Side-chain changes in a minibinder against bacterial arsenate reductase ArsC

The surface of ArsC covered by the binder consisted of a strand, a helix near the C-terminus and the loops around them, with a hydrophobic patch bordered by charged side chains. The 63-residue binder lay across it with two helices and an N-terminal loop. All structures and binding effects described here were computed, and none was measured.

Target sequence: MQVLFICTGNSARSQISEGVLRSKAGNMVDVYSGGTFPAKQVNPFAIKVMAENGIDISKHYPKSLDQYLNKEFDIIITTCDRAKQSCPIFPGNAIRYHWNLDDPAEVENEEERLLAFRKTFNEISKRVDDLMEVIRHLNSNKGKSQQEKPFLVLNSDES

Starting binder sequence: QISFNLDDFEFNDDLERELYGNMLMLRLMIRRGDDDIESKIDLIRQIIELIPKIIKEREEQQQ

Computed backbone of the complex, before any changes:
């Protein structure tokens, strides 16, 4: 199961989303994030709010969507309206969700900005719980059309 | 009377899988009382756009 989170800068909302889903799902999913116009660095408030919740994203970095254009995803999620409008076409038939998340980085007062990042984390965590439920149903249900990865069938032979 | 139950929904291809995923996410948001109207409208629009594609695909398979 391949999941991609998209925002403009890949510095806040999509980075938090990637970190939360990876933390909750473990090896159930391969999680990625990218930006339509990547920022220079992950927002320090994103790193801080994630650390408050026991998730280390200090080594994450903003990535361009260009590196993912030839990759097939099972689920693609846009986390802001600008990214939804400028999202490129990916190969395959991904399920597409849009999370209408306020940009916490736009809050000018630093104390209020940290509170906005905590609110964003909580909103993302709830949406990730919903997403996890969808992923569990898709993985366990009949009719999985793109679940097979290019690997040898012999790897599934257990003695 | 015909009833639709997501828990019994079976899908055979990528379009039906996408329909199932969108309907399940919409149900989860509604049950949780999520107040993100724009995300729910987007899911509904995608569901509506998928239905004619699925009907066309099934008709082509019934030749």
């Amino acid at each position: 199961m391949q999941v991609l989170f998209i925002c403009t800068g890949n510095s806040a909302r999509s980075q938090i989303s990637e970190g939360v889903l990876r933390s909750k799902a473990g090896n159930m999913v391969d999680v990625y994030s990218g930006g339509t116009f990547p920022a220079k660095q992950v927002n320090p408030f994103a790193i801080k709010v994630m650390a408050e919740n026991g998730i280390d994203i200090s080594k994450h970095y903003p990535k361009s969507l260009d590196q993912y254009l030839n990759k097939e995803f099972d689920i693609i999620i846009t986390t802001c309206d600008r990214a939804k409008q400028s999202c490129p076409i990916f190969p395959g038939n991904a399920i597409r969700y849009h999370w209408n998340l306020d940009d916490p980085a736009e809050v000018e007062n630093e104390e209020e900005r940290l509170l906005a990042f905590r609110k964003t984390f909580n909103e993302i965590s709830k949406r990730v719980d919903d997403l996890m439920e969808v992923i569990r149903h898709l993985n366990s249900n009949k009719g999985k059309s793109q679940q097979e990865k290019p690997f040898l069938v012999l790897n599934s032979d257990e003695s | 009377q015909i009833s639709f139950n997501l828990d019994d929904f079976e899908f055979n291809d990528d379009l039906e899988r996408e329909l199932y995923g969108n309907m399940l996410m919409l149900r989860l948001m509604i049950r949780r009382g999520d107040d993100d109207i724009e995300s729910k409208i987007d899911l509904i629009r995608q569901i509506i756009e998928l239905i004619p594609k699925i009907i066309k695909e099934r008709e082509e398979q019934q030749q």

Each design was made from the current lead, initially the starting binder, and compared with it. Every changed residue belonged to the binder.

Design 1. Phe11→Pro and Asp42→Ser were made together. Phe11, in the N-terminal loop, had rested on target Leu138 and Asn141, while Asp42, in helix 2, had formed a salt bridge with target Lys84. Predicted target engagement fell, and no reliable pose emerged. An aromatic ring and a charge had been removed at once, so the loss could not be assigned to either.

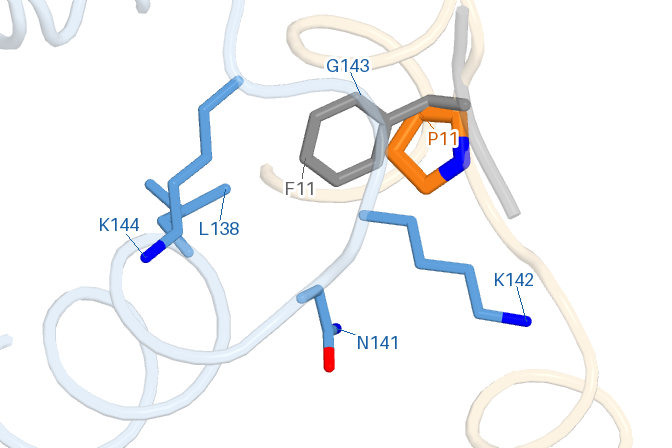
Phe11→Pro near target Leu138 and Asn141, with the old side chain in gray, the new one in orange and target residues in blue. Here and below, any dashes link polar atoms that lie close in one sampled model; the description keeps to bonds found in a majority of the models.

Design 2. Asp8→Arg reversed the charge of a loop residue that had no consistent contact with the target. Modeling suggested that the binder retained its affinity. Arg8 formed a salt bridge with target Glu148, and binder Arg17 gained a hydrogen bond to the backbone of target Asp74. An exposed ion pair competes with water, which may explain the lack of benefit. The change was not kept.

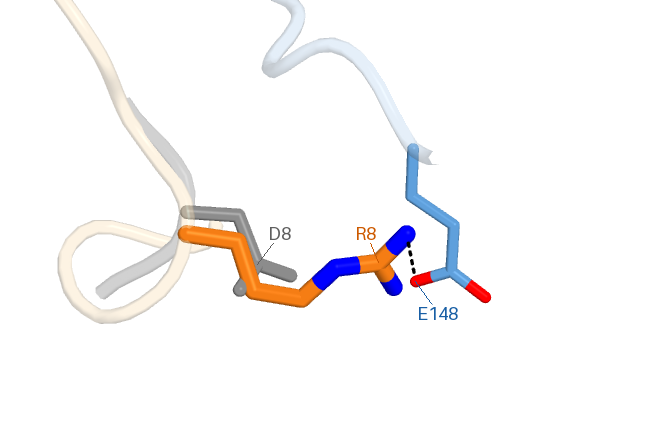
Asp8→Arg beside target Glu148.

Design 3. Gly21→Arg was made in helix 1, where the glycine backbone had hydrogen-bonded to target Tyr97. The change greatly weakened predicted binding, and the binder could not be placed with confidence. The helix ran close to the target here, so a long, charged side chain probably found neither room nor enough water.

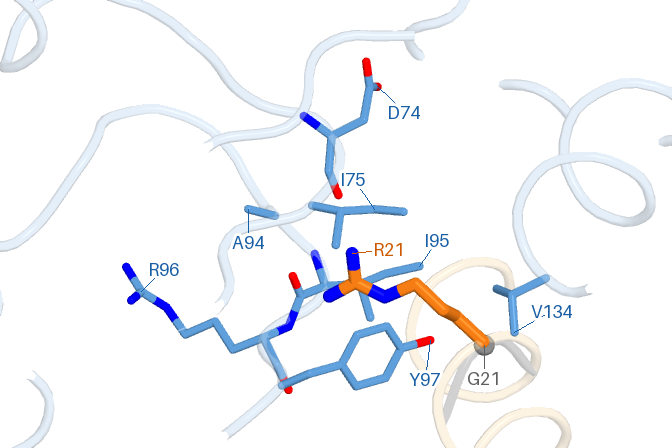
Gly21→Arg among target Ile95, Tyr97 and Val134.

Design 4. Asp42→His replaced the salt-bridge partner of target Lys84. The binder was expected to bind about as before. In a shifted pose, His42 hydrogen-bonded to Lys84 and lay against target His98, which suggested that a neutral polar ring could stand in for the acid. Asp42 stayed in the current lead.

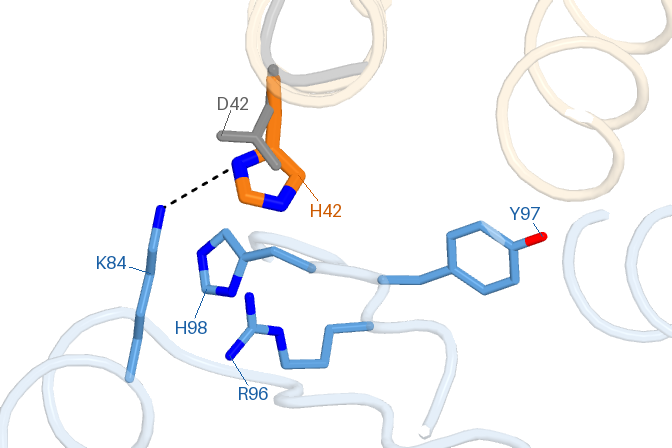
Asp42→His beside target Lys84 and His98.

Design 5. Asp36→Ser was combined with Asp42→Ala. Asp36, in the loop between the helices, had formed a salt bridge with target Arg127 and a hydrogen bond to the backbone of target Asn100; Asp42 had paired with target Lys84. Computed engagement was reduced, and the pose became uncertain. Losing two acids that faced basic residues was a plausible cause, though their shares were not separated.

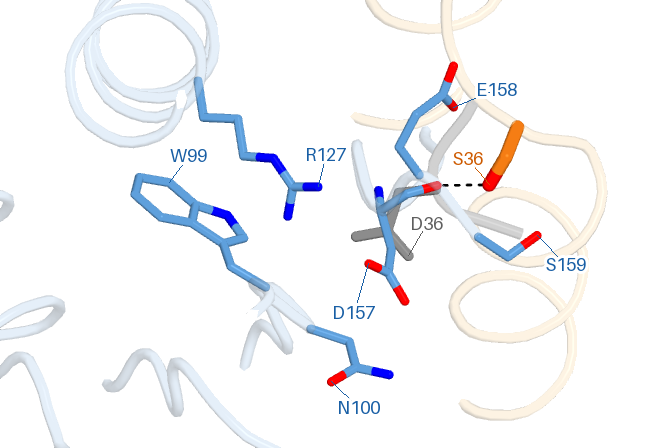
Asp36→Ser near target Asn100 and Arg127.

Design 6. Arg32→Leu altered a helix 1 residue that had formed a salt bridge with target Asp130. Modeling suggested a large loss of affinity and gave no dependable pose. Leucine could neither offset the charge of Asp130 nor hydrogen-bond to it. This ion pair bordered the hydrophobic patch and probably helped to hold the helix in register.

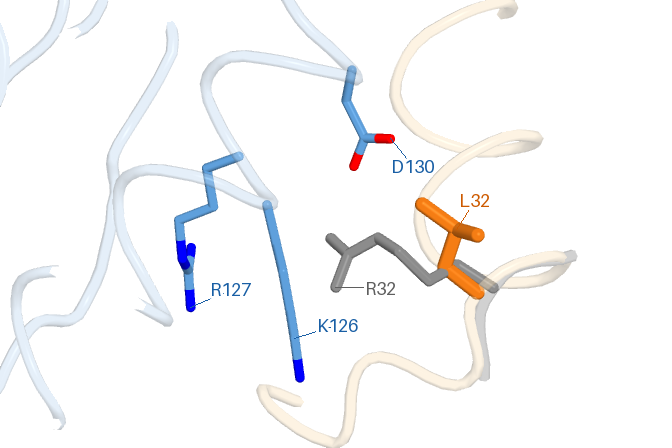
Arg32→Leu near target Lys126, Arg127 and Asp130.

Design 7. Arg17→Tyr was made in helix 1, where the arginine had hydrogen-bonded to the backbone of target Asn93 and leaned on target Ile95. The change weakened predicted binding and left the placement unresolved. A stiff, neutral ring probably could not match the reach of arginine or its positive charge, with target Asp74 nearby.

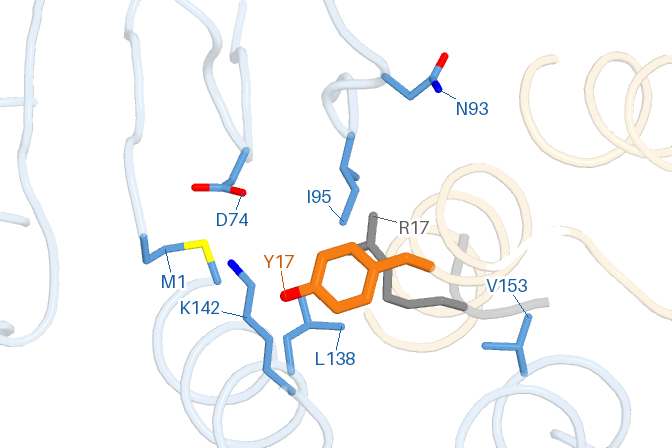
Arg17→Tyr near target Asp74, Asn93 and Ile95.

Design 8. Asp14→Gln and Gly21→Met both fell in helix 1. Asp14 had touched and hydrogen-bonded to target Asn93, and the Gly21 backbone had bonded to target Tyr97. The binder was predicted to bind less readily, with no trustworthy pose. Crowding by methionine would fit the result of design 3, but Gln14 may also have contributed.

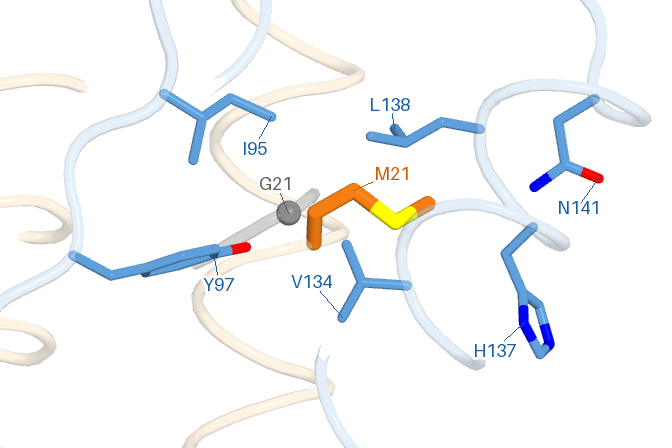
Gly21→Met among target Ile95, Tyr97, Val134 and Leu138.

Design 9. Glu18→Phe was paired with Asp36→Ser. Glu18, in helix 1, had lain against target Ile95, and Asp36 had engaged target Arg127 and Asn100. Predicted engagement was comparable to that of the current lead. The binder took a different pose, with Phe18 against target Asp74, Asn93 and Ile95 and Ser36 making no lasting contact. Either the ring compensated for the lost salt bridge or Asp36 mattered little. Neither change was kept.

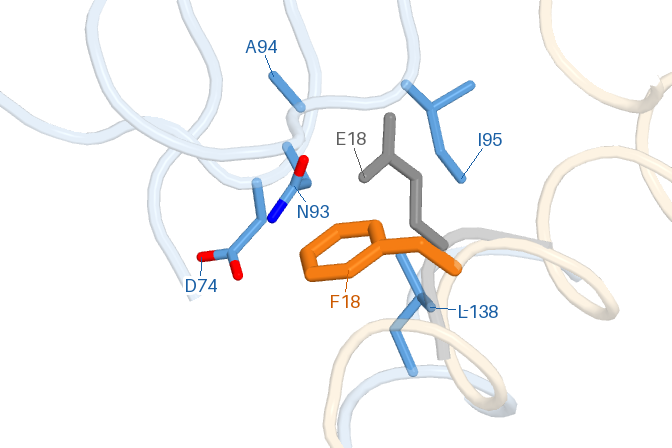
Glu18→Phe beside target Asp74, Asn93 and Ile95.

Design 10. Gln46→Asn shortened a helix 2 side chain that had hydrogen-bonded to the backbone of target Arg96. Modeling suggested that affinity was preserved. Asn46 only grazed Arg96, so the original bond appeared to contribute little. The current lead kept its glutamine.

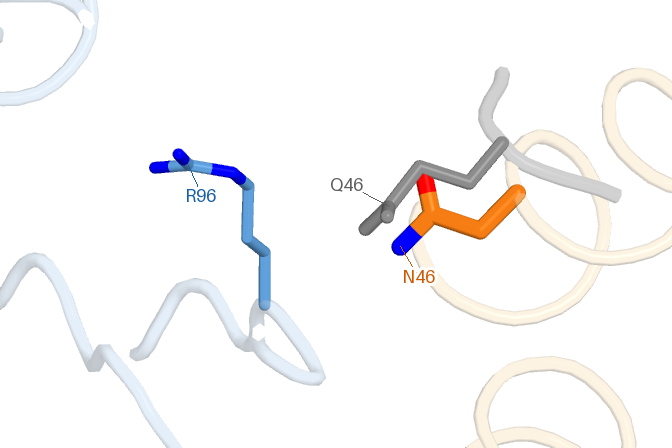
Gln46→Asn beside target Arg96.

Design 11. Phe11→His put a smaller, more polar ring where phenylalanine had met target Leu138 and Asn141. The change weakened computed binding, and no convincing pose was found. With the loop otherwise unaltered, histidine was probably a poorer partner for the nonpolar side chain of Leu138.

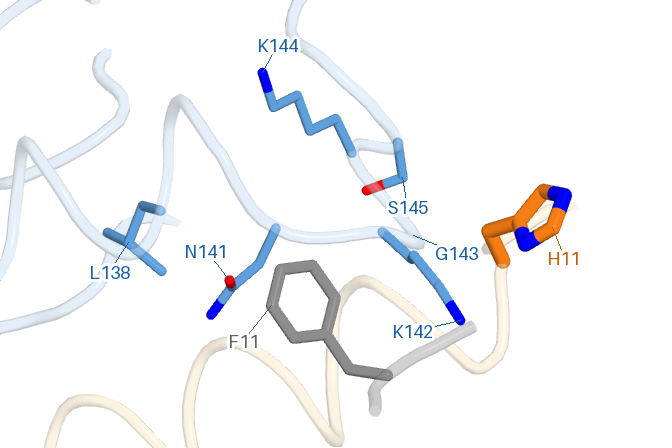
Phe11→His near target Leu138 and Asn141.

Design 12. Phe11→Tyr added a hydroxyl to the same ring that had rested on target Leu138 and Asn141. The binder was expected to bind much as it had. The pose shifted, and Tyr11 stayed against Asn141 while hydrogen-bonding to the Leu138 backbone. Keeping the six-membered ring may explain why tyrosine was tolerated where histidine was not. Phe11 was retained.

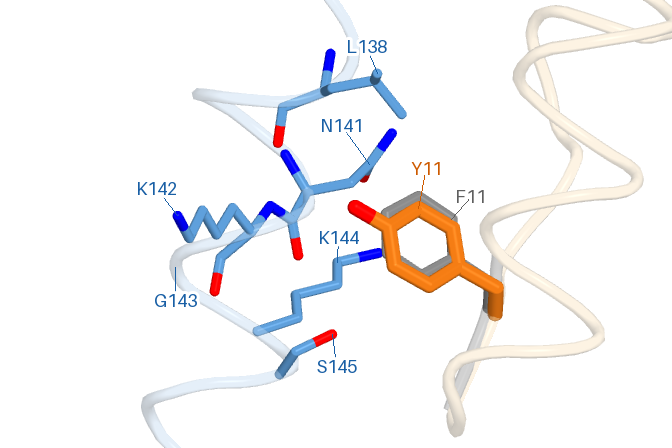
Phe11→Tyr beside target Leu138 and Asn141.

Design 13. Arg17→His was combined with Arg45→Gly. Arg17 had contacted target Asn93 and Ile95, while Arg45, in helix 2, had sat near the like charge of target Lys84. Modeled engagement was reduced, and the binder had no well-defined position. Any relief of repulsion was apparently outweighed. Losing Arg17 would fit design 7, but glycine might also have destabilized helix 2.

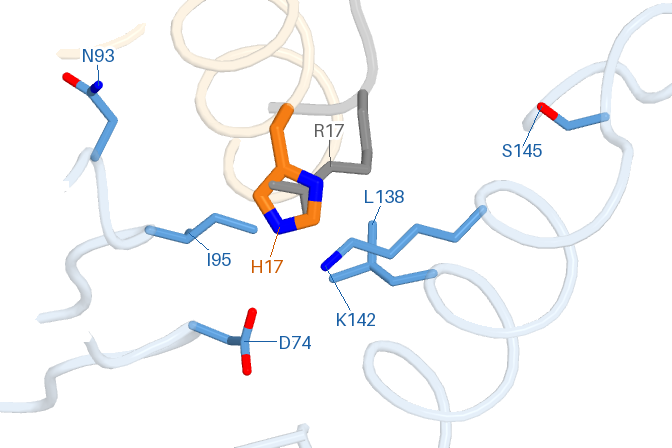
Arg17→His near target Asp74, Asn93 and Ile95.

Design 14. Gly21→Ala and Asn22→Asp changed neighbors in helix 1. Gly21 had bonded through its backbone to target Tyr97, and Asn22 had only brushed target Ile95, Arg96 and Tyr97. Modeling suggested that the binder gained affinity, and this design became the current lead. Ala21 kept the backbone bond and added contacts with target Ile95 and Leu138, while Asp22 remained marginal. A methyl group plausibly filled a space too small for arginine or methionine, and alanine also favors helices. The two changes were not tried separately, however, so neither could be credited alone.

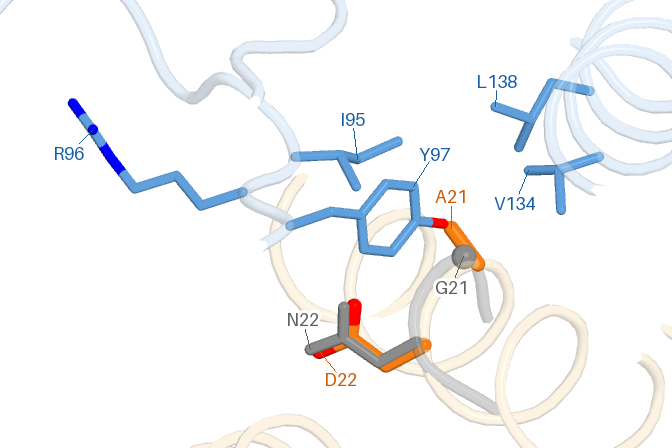
Gly21→Ala and Asn22→Asp near target Ile95, Arg96, Tyr97 and Leu138.

Design 15. Glu18→Asn placed a shorter, neutral side chain where glutamate had lain on target Ile95. The change strengthened predicted binding and was carried forward. Asn18 kept that contact and hydrogen-bonded to the backbone of target Asn93 and Ala94. Binder Arg17 regained its bond to the Asn93 backbone, while binder Asp14 lost its bond to that residue. An amide can both donate and accept hydrogen bonds, which probably suited this exposed backbone better than a carboxylate or the ring of design 9.

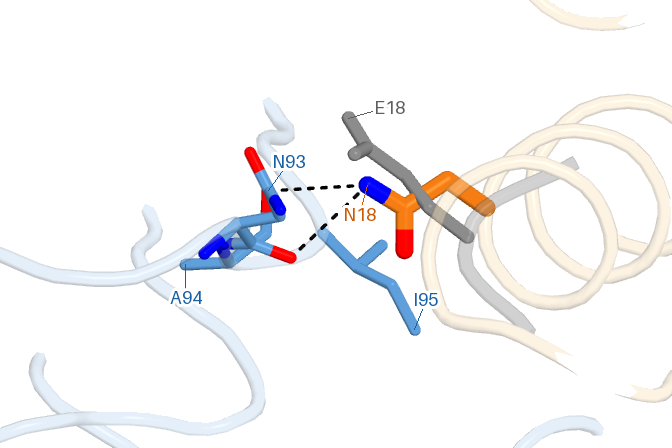
Glu18→Asn beside target Asn93, Ala94 and Ile95.

Design 16. Asp8→Arg and Phe11→Pro were made together. In the current lead, Asp8 had touched target Phe151, and Phe11 had rested on target Leu138 and Lys142. The binder was predicted to bind about as before. Both new residues merely skimmed Phe151, and binder Ala21 lost contact with Leu138. Binder Phe9 now met Leu138, however, and binder Gln1 and Ser3 formed backbone hydrogen bonds with target Asn155 and Val153. This rearrangement may have compensated for the missing ring, suggesting that the need for Phe11 depended on context. The changes were set aside.

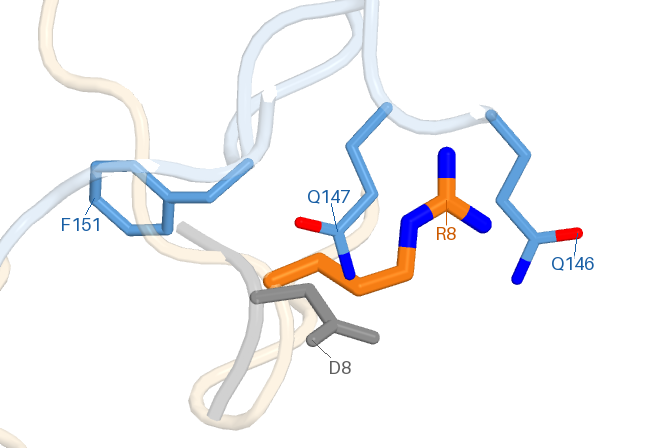
Asp8→Arg near target Gln146, Gln147 and Phe151.

Design 17. Ile2→Leu and Glu10→Asp were both conservative changes in the N-terminal loop. Ile2 had lightly touched target Val153, Leu154 and Asn155, and Glu10 had sat near the like charge of target Glu148. Predicted engagement improved, making this design the current lead. The pose shifted: Leu2 made no persistent contact, Asp10 grazed target Lys144 and Ser145, and binder Tyr20 lost contact with target Leu138. Reduced repulsion from Glu148 may have helped, but the contacts did not clearly explain the gain or show which change produced it.

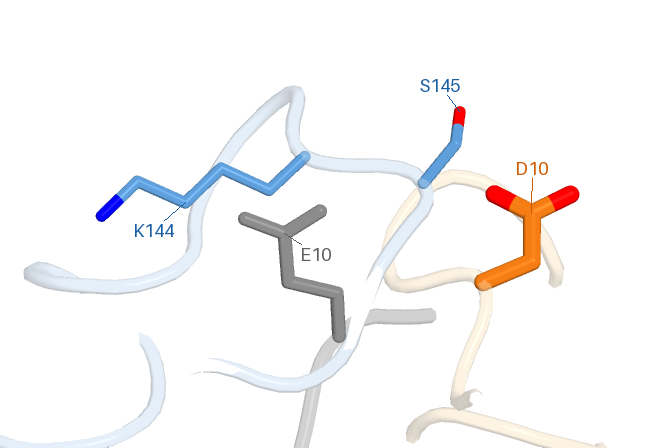
Glu10→Asp near target Lys144 and Ser145.

Design 18. Asp7→Glu lengthened a loop residue that had made only glancing contact with target Gln147. Modeling suggested that affinity was essentially unchanged. Glu7 made a similarly faint contact with target Gln146, as might be expected of a peripheral side chain that kept its charge. The change was not adopted.

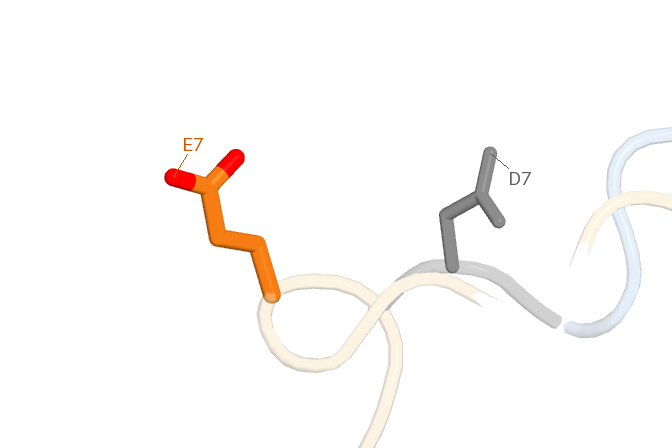
Asp7→Glu, with no target residue close enough to be drawn.

The best design overall was design 17, which carried Ile2→Leu, Glu10→Asp, Glu18→Asn, Gly21→Ala and Asn22→Asp. It was predicted to bind far better than the starting binder, and its interface was modeled with confidence.

Final binder sequence: QLSFNLDDFDFNDDLERNLYADMLMLRLMIRRGDDDIESKIDLIRQIIELIPKIIKEREEQQQ

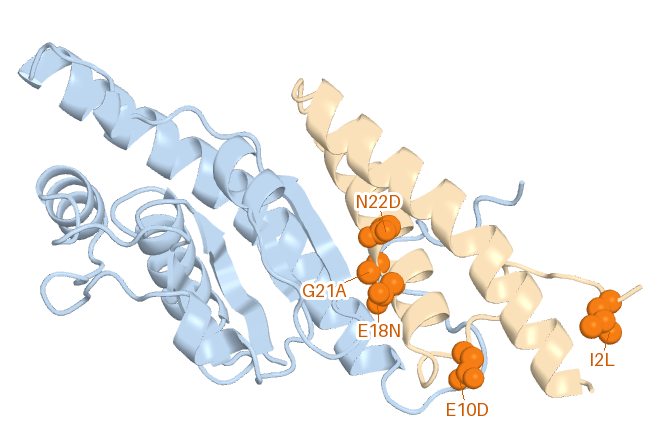
The whole final complex, with the target in pale blue, the binder in pale orange and the side chains that differ from the start as orange spheres.

The predictions favored an interface carried by helix 1, with a small residue at binder position 21. Alanine, introduced alongside Asp22, fitted against target Ile95 and Leu138. Binder Tyr20, Leu24, Met25 and Leu28 covered the target helix from Asp130 to His137, with Met25 also reaching target Tyr97, although these four were never varied. At the edges, the models favored Arg32 opposite target Asp130, Arg17 beside target Asp74 and Asn93, and a short amide at position 18 for the backbone of target Asn93 and Ala94.

Outside helix 1, binder position 11 accepted phenylalanine or tyrosine, and proline only in a rearranged loop. In the final model, the backbones of Phe9 and Phe11 paired with target Gln146 and Lys144. Position 42 accepted aspartate or histidine as a partner for target Lys84, while positions 7, 8 and 46 were indifferent to the changes tried. The predictions argued against long side chains at 21, leucine at 32, rings at 17, histidine at 11, and removing the acids at 36 and 42 together.